The target was the flagellar protein FlgN from Yoonia.

Target sequence: MNDILVPADPADLIDRIVDLQLRLDAADDPVLQTELRRQHGLLSRLADRIMPPDDVLADLIQQLGDARRDQMTLIKDLQNCDASKEYGIAFVALSQALLATIASAAEARTGINQCYARHVAGSVTGVLRDS

Starting minibinder: QRVFGPAVARAFLRAHRRFSEPYAGYEAVALETDPARRTISAYLRREDAPDGEYLELTYDVDSRRLVVVELSRLPERVRRR

This is the structural model for those sequences.
């Protein structure tokens, strides 16, 4: 075993799942697709086990995913503007939009961790899980 | 002039909450930038409306004024997404 184990919070897990999904959506190589699906499946099953069923948490997870998808689109559009050396109103609008998605992702990550922590604290009564 | 899809439009409106704040219940479908007119336009559709209930929110970069126009259909250039 030469894996490195690091502390991770719930938002890190969700953010990694989102990243894997985005990379999978963009991938053309079947070998890469297979490995991305494998990693995504492993982390998704973990998330399914540890994330409580909570509508607020579900909304925050959706917000993070949406923010990361929007970032990918905005970066591509900004790259197209840069390649054409078009630095006018569109470039400014796209840049402002990108900064908003960064803030939205950070807000969602903070919310996910706070929501998860409240649920862990509420479960100190020793309820046993079936597994 | 450039036209962008819903993701760009949503993110832009999120960066400019005073534009989007009065129009809760609408979804962004496109953003258009027009360097000749120096405007940025967001196109919105009411989530619960039948076809033909759209808004065009046009921001003039120079005057900093926002003009809202109701549309029965989106312009053809915007419908390409």
């Amino acid at each position: 075993m030469n894996d490195i184990l690091v502390p991770a919070d719930p938002a890190d897990l969700i953010d990694r799942i989102v990243d894997l999904q985005l990379r999978l959506d963009a991938a053309d190589d079947p070998v890469l697709q297979t490995e991305l699906r494998r990693q995504h499946g492993l982390l998704s099953r973990l998330a399914d086990r540890i994330m409580p069923p909570d509508d607020v948490l579900a909304d925050l997870i959706q917000q993070l995913g949406d923010a990361r998808r929007d970032q990918m689109t905005l970066i591509k559009d900004l790259q197209n503007c840069d390649a054409s050396k078009e630095y006018g109103i569109a470039f400014v609008a796209l840049s402002q939009a990108l900064l908003a998605t960064i803030a939205s992702a950070a807000e969602a990550r903070t919310g996910i961790n706070q929501c998860y922590a409240r649920h862990v604290a509420g479960s100190v009564t020793g309820v046993l899980r079936d597994s | 002039q450039r036209v962008f899809g819903p993701a760009v439009a949503r993110a832009f409106l999120r960066a400019h909450r005073r534009f989007s704040e009065p129009y809760a219940g609408y979804e962004a479908v496109a953003l258009e930038t027009d360097p000749a007119r120096r405007t940025i336009s967001a196109y919105l559709r009411r989530e619960d409306a039948p076809d033909g209930e759209y808004l065009e929110l046009t921001y003039d970069v120079d005057s900093r004024r926002l003009v809202v126009v109701e549309l029965s259909r989106l312009p053809e250039r915007v419908r390409r997404r």

Every structure and binding effect described here was predicted by computation rather than measured.

## Variant 1: R10H, F12W

In the starting binder, the first reference, R10 formed a salt bridge with target D70 and F12 rested against target A93. Both lay in helix 1. With R10H and F12W, recognition of the target was predicted to continue about unaltered, so the reference stayed.

H10 only grazed D70, while W12 kept A93 and hydrogen-bonded to target Q96. Binder A7 lost target T73, and binder H16 lost its hydrogen bond to Q96. Gains and losses may have cancelled.

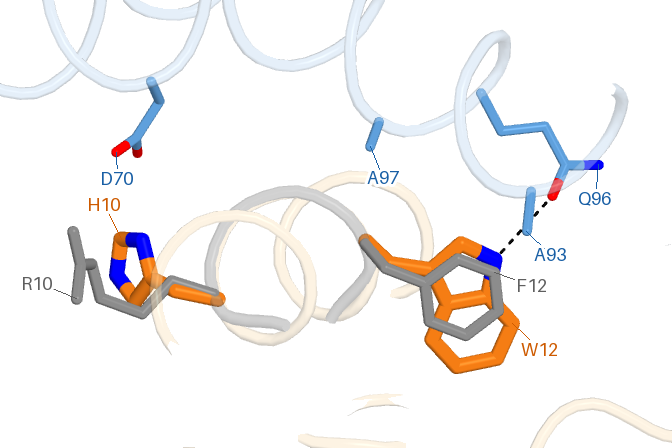
R10H and F12W near target D70, A93 and Q96, with old side chains gray, new ones orange and target residues blue. Each close-up shows one of several predicted models, with close polar atoms joined by dashes; the text goes by what most predictions agree on, which may be fewer bonds.

## Variant 2: F12Y, A15S

These substitutions each added a hydroxyl to helix 1, where F12 touched target A93 and A15 touched target Q96. The variant was expected to bind more strongly than the reference, and replaced it.

Y12 and S15 kept the same partners, while binder R38 and I40 lost target I89. Hydroxyls may suit the polar surroundings of Q96, but no new hydrogen bond appeared to explain the gain.

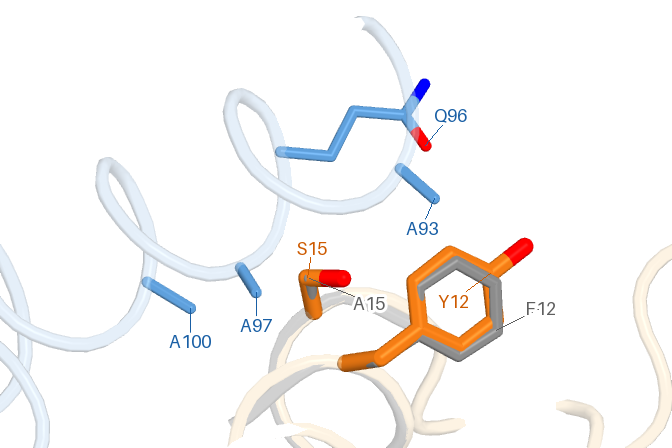
F12Y and A15S beside target A93, Q96 and A97.

## Variant 3: R10K, Y12R

R10K altered the residue paired with target D70, and Y12R put a charge in place of the ring on target A93. The predicted verdict for binding was severe impairment, and both were dropped.

No reliable binding arrangement emerged. Arginine was plausibly a poor match for a nonpolar alanine surface, although the shorter reach of K10 could also have mattered.

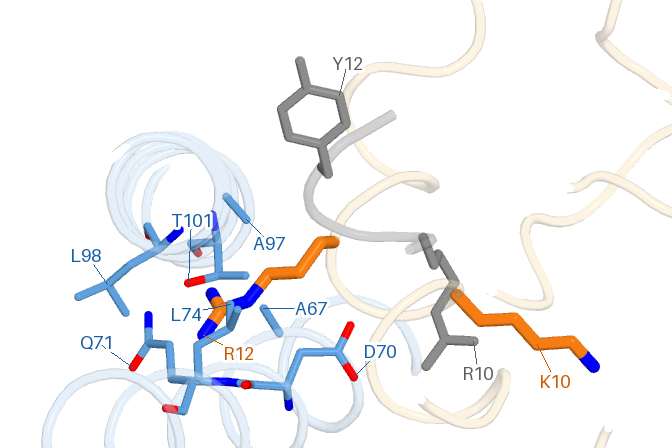
R10K and Y12R overlaid on the earlier pose, near target D70, L74 and A97.

## Variant 4: Y12F, S15A, F19P, V67T

Y12F and S15A restored the original residues facing target A93 and Q96. F19 in helix 2 and V67 in strand 5 had no lasting target contact. With all four substitutions, modelled recognition deteriorated sharply.

The binder could not be placed with confidence. Proline lacks a backbone amide hydrogen and may have disrupted helix 2, but its effect was not isolated.

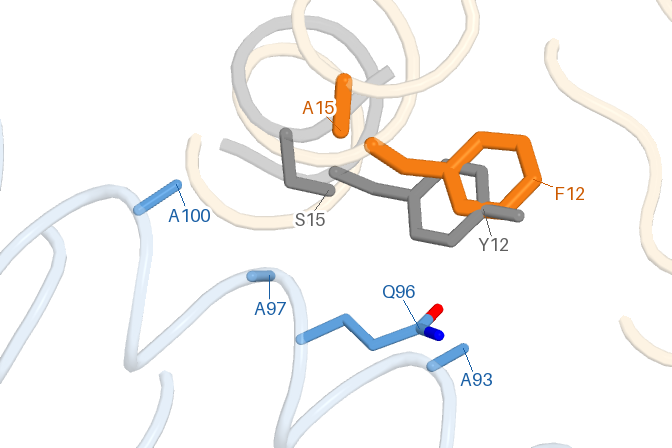
Y12F and S15A overlaid on the earlier pose, beside target A93, Q96 and A97.

## Variant 5: V3I, Y59W

Both substitutions enlarged residues that made no consistent contact with the target, V3 in strand 1 and Y59 in strand 4. The variant showed stronger predicted binding and became the reference, carrying F12Y and A15S along.

Neither new residue engaged the target. Binder V61 regained target I89, while binder H16 left target Q96. The larger side chains perhaps adjusted the binder's own packing.

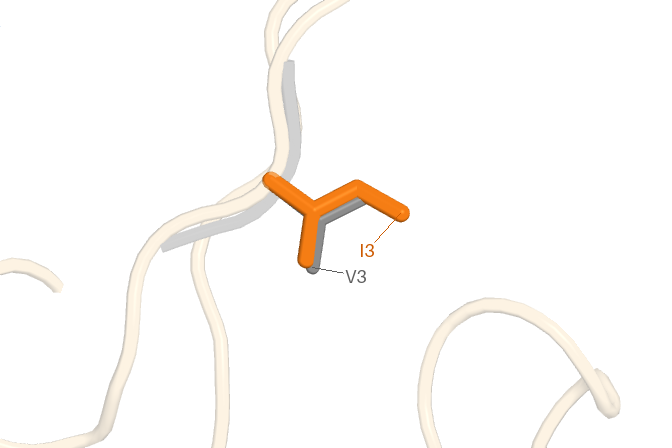
V3I, with no target residue close enough to be drawn.

## Variant 6: T33S, L55A

T33 in strand 2 lay against target I89 and A90, whereas L55 in strand 4 had no regular partner on the target. When both were trimmed, the computed verdict was essentially no change, and the reference stood.

S33 kept both neighbours, and binder I40 reached target A93. Threonine's methyl group seemed dispensable in this setting.

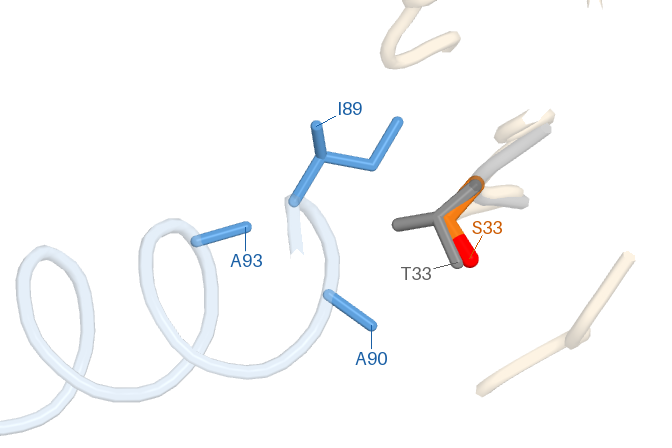
T33S beside target I89, A90 and A93.

## Variant 7: A7R, A11I, Y12L, V61A

In helix 1, A7, A11 and Y12 touched target T73, A97 and A93, respectively, while loop residue V61 touched target I89. With these four replaced, recognition was predicted to deteriorate greatly.

No dependable complex was obtained. Larger residues at 7 and 11 may have crowded the target, while L12 and A61 offered less surface to pack with.

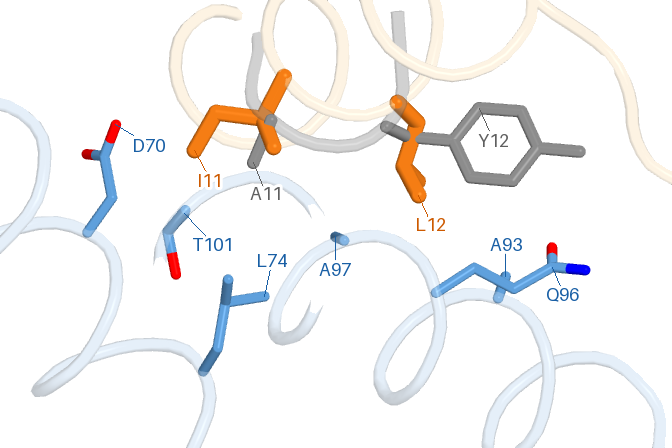
A11I and Y12L among target D70, L74, A93 and A97.

## Variant 8: Y12F, T33S

Y12F removed the hydroxyl from the ring on target A93, and T33S removed a methyl beside target I89 and A90. The variant was expected to bind far more weakly than the reference.

Its position on the target was uncertain. T33S had been tolerated in variant 6, which cast suspicion on Y12F or the pairing, but the contacts offered no explanation.

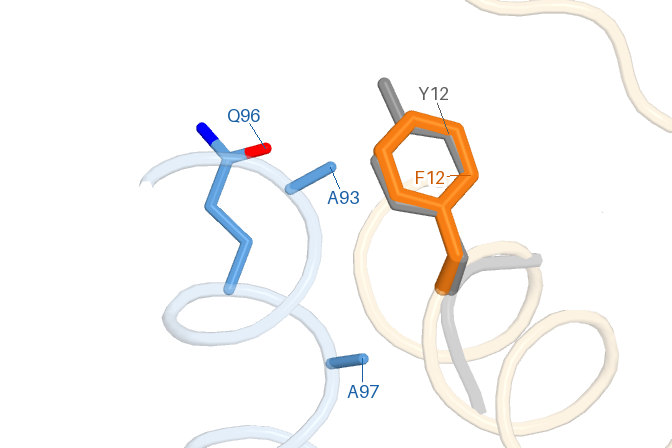
Y12F overlaid on the earlier pose, beside target A93, Q96 and A97.

## Variant 9: R2L, F4L, A11L, R14E

In strand 1, R2 formed a salt bridge with target E86, and F4 nestled against target D77, A90 and L94. In helix 1, A11 met target A97, and R14 brushed target A100 and S104. The predicted verdict on replacing them was heavy impairment.

The binder found no convincing placement. Losing two positive charges and adding a negative one probably suited this acidic surface poorly, and the F4 ring was gone too.

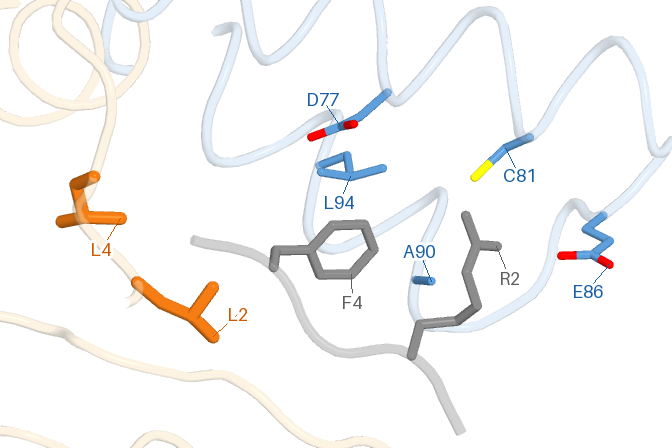
R2L and F4L overlaid on the earlier pose, near target D77, E86, A90 and L94.

## Variant 10: F4R, R14K, T33V, T39W

F4 sat against target D77, A90 and L94, and T33 against target I89 and A90. R14 only skimmed target A100 and S104, as T39 in strand 3 did I89. With these substitutions, computed recognition fell steeply.

The binder moved, and its R2 lost target E86. R4 formed a salt bridge with D77 but gave up A90 and L94. V33 kept its partners, while K14 and W39 had none. The new charge pair apparently could not make up for the losses.

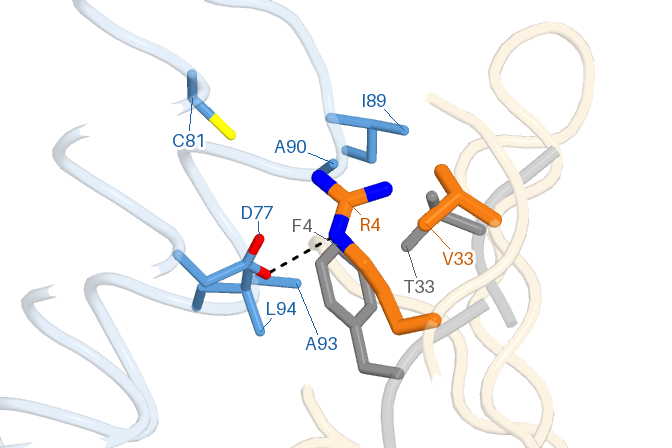
F4R and T33V near target D77, I89, A90 and L94.

## Variant 11: T33I, A49G

T33I added bulk against target I89 and A90, and A49G changed a loop residue that did not engage the target. This variant was predicted to bind much more weakly than the reference.

No trustworthy pose resulted. Isoleucine may have been too large for the site, or glycine may have loosened the loop.

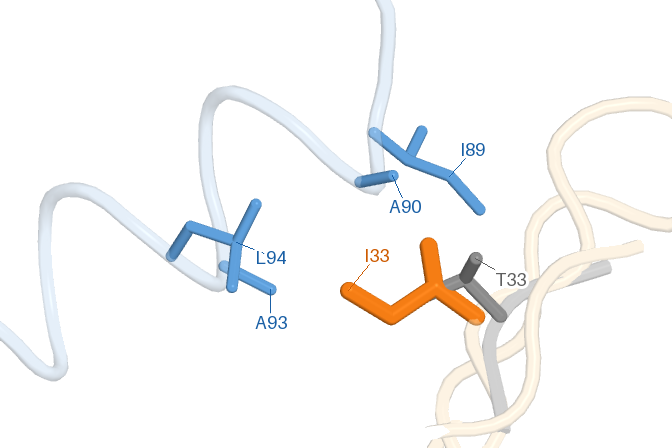
T33I overlaid on the earlier pose, beside target I89, A90 and A93.

## Variant 12: F4L, A7G, Y12F, R14F

F4 contacted target D77, A90 and L94, A7 met T73, Y12 met A93, and R14 lightly touched A100 and S104. When all four were exchanged, the modelled verdict was major impairment.

The binder settled differently, with none of the new residues holding the target. Its salt bridges to E86 and D70 vanished, as did the contact of V8 with target L74. Binder I40 gained target A90, and W59 gained A93 and a hydrogen bond to Q96, evidently too little to compensate.

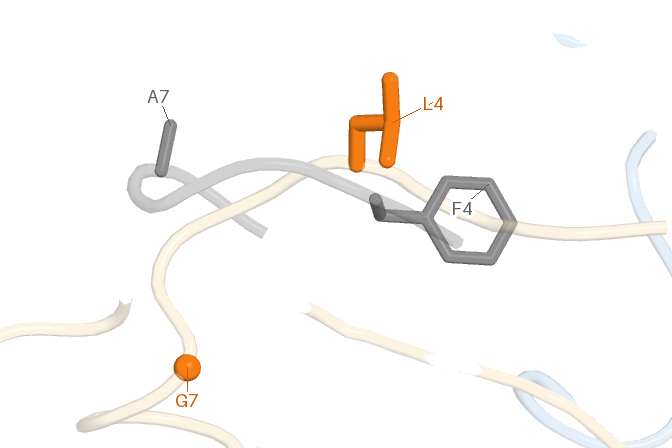
F4L and A7G, with the old binder overlaid on the new pose and no target residue near enough to draw.

## Variant 13: F4L, L13V, S15G, A30G

All four substitutions shrank side chains. F4 touched target D77, A90 and L94, and S15 touched target Q96, while L13 in helix 1 and A30 in strand 2 had no stable target contact. Recognition was predicted to deteriorate markedly.

L4 retained only L94, and G15 merely grazed target A100. V13 and G30 stayed off the target. Leucine seemed unable to cover the ring's patch, and the glycines may have weakened the fold.

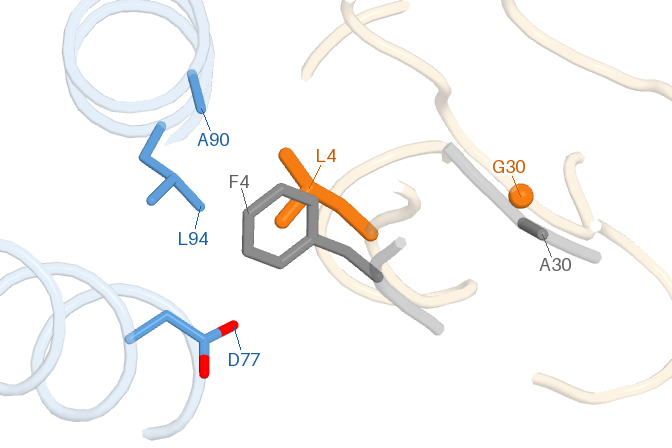
F4L and A30G, with target D77, A90 and L94.

## Variant 14: T33S, T58V

T33S shortened the residue on target I89 and A90, and T58V swapped a hydroxyl for a methyl at a strand 4 position without lasting target contact. The variant was expected to bind far less well than the reference.

The complex could not be modelled reliably. Comparison with variant 6 suggested that T58V or the combination was responsible, for reasons the contacts did not reveal.

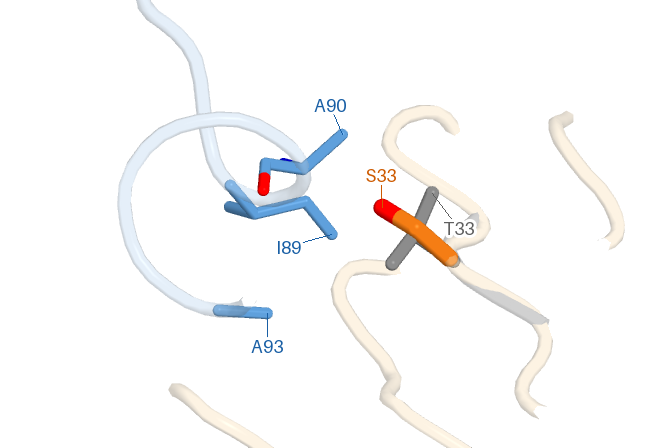
T33S overlaid on the earlier pose, beside target I89, A90 and A93.

## Variant 15: Y12F, T58V

This pair removed hydroxyls from Y12, on target A93, and T58, which did not engage the target. The computed verdict for binding was strong impairment.

Yet F12 still touched A93, V58 remained uninvolved, and binder I40 gained A93. The contacts did not account for the drop.

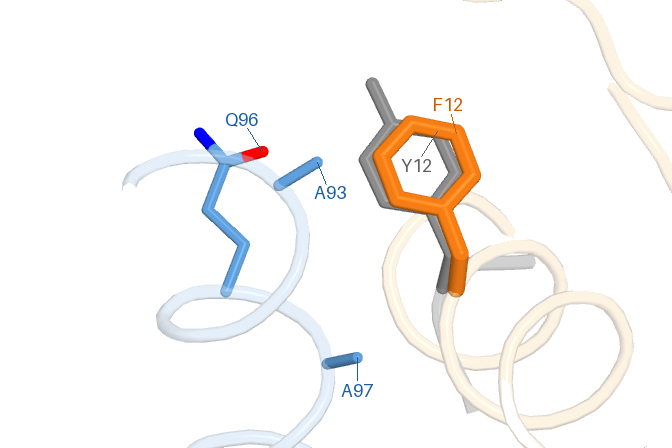
Y12F beside target A93, Q96 and A97.

## Variant 16: R10Y, A11L, Y12W, R14K

Along helix 1, R10 paired with target D70, A11 met A97, Y12 met A93, and R14 brushed A100 and S104. With these four substituted, predicted recognition worsened greatly.

L11 spread across target D70, A97, A100 and T101, W12 kept A93 and hydrogen-bonded to Q96, and K14 made only glancing contact. However, Y10 lost the salt bridge, and binder F4, A7 and V8 lost target D77, T73 and L74, respectively. Bulk in mid-helix may have propped the neighbouring residues away from the target.

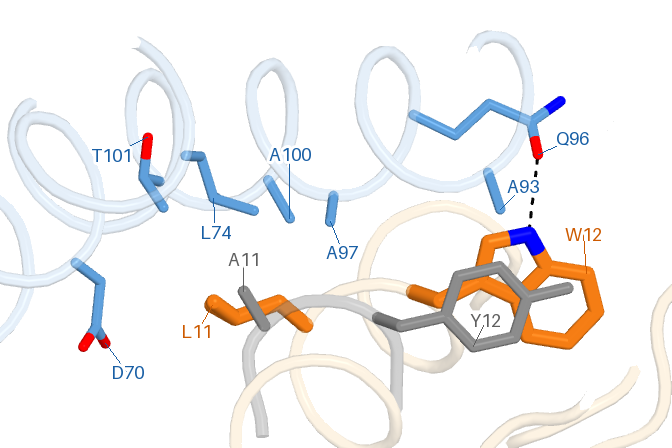
A11L and Y12W among target D70, A93, Q96 and A97.

## Variant 17: Y12F, S15A, T33S, T58V

Y12 rested on target A93, S15 on Q96, and T33 on I89 and A90, while T58 had no regular target partner. The variant with all four substitutions was expected to bind more strongly than the reference, and took its place.

The binder repositioned. F12 and A15 both met target A97, S33 kept only A90, and V58 stayed off the target. Binder A11 gained target D70 and L74, and R14 gained D66, while A7 lost T73 and V8 lost L74 and L94.

Every pair drawn from Y12F, T33S and T58V had fared badly, so the benefit seemed to depend on the combination. Together, the substitutions may have allowed a new seating in which nonpolar F12 and A15 suited the methyl group of A97.

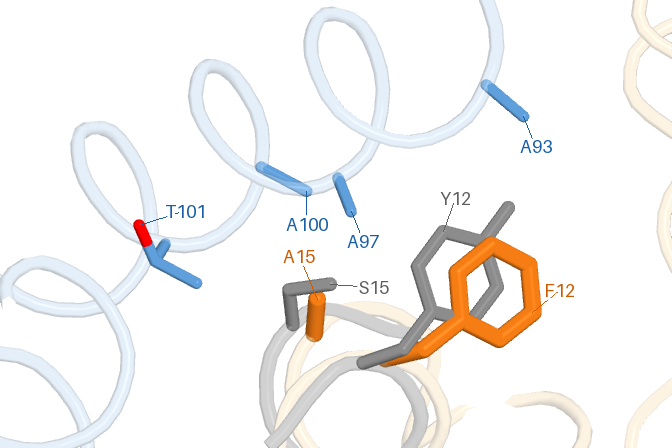
Y12F and S15A near target A93, A97 and A100, with the old binder overlaid on the new pose.

## What the predictions favored

Variant 17 was the best design overall, with a confidently modelled interface and far better predicted binding than the start. It retained V3I, T33S, T58V and Y59W, while positions 12 and 15 had returned to their original residues.

Final minibinder: QRIFGPAVARAFLRAHRRFSEPYAGYEAVALESDPARRTISAYLRREDAPDGEYLELVWDVDSRRLVVVELSRLPERVRRR

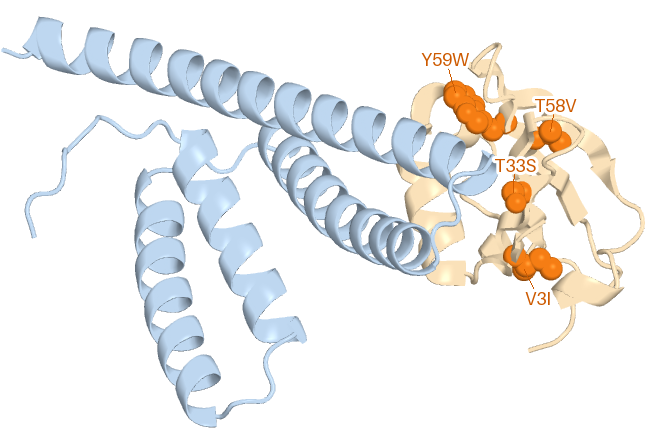
The final complex, with the target pale blue, the binder pale orange and side chains that differ from the start as orange spheres.

The predictions favored a binder with nonpolar contacts at the centre and positive charges toward the target's acidic residues. Binder F4 covered target D77, A90 and L94. Small A11 fitted against target D70, T73 and L74, while aromatic F12 and small A15 met A97. Binder S33, R38, I40 and V61 together covered the target patch of I89, A90, V92 and A93.

Around this core, binder R2, R14 and R17 formed salt bridges with target E86, D70 and E107, respectively. Target Q96 hydrogen-bonded with binder W59 and the backbone of V61.

The predictions disfavored replacing F4, enlarging A11, putting a nonaromatic residue at 12 or valine or isoleucine at 33, stripping positive charge, and introducing glycine or proline. Each was tried only alongside other changes, so these cautions remained inferences. Positions 12, 15, 33 and 58 were best judged as a set, since substitutions that fared poorly in pairs were favored in the full combination.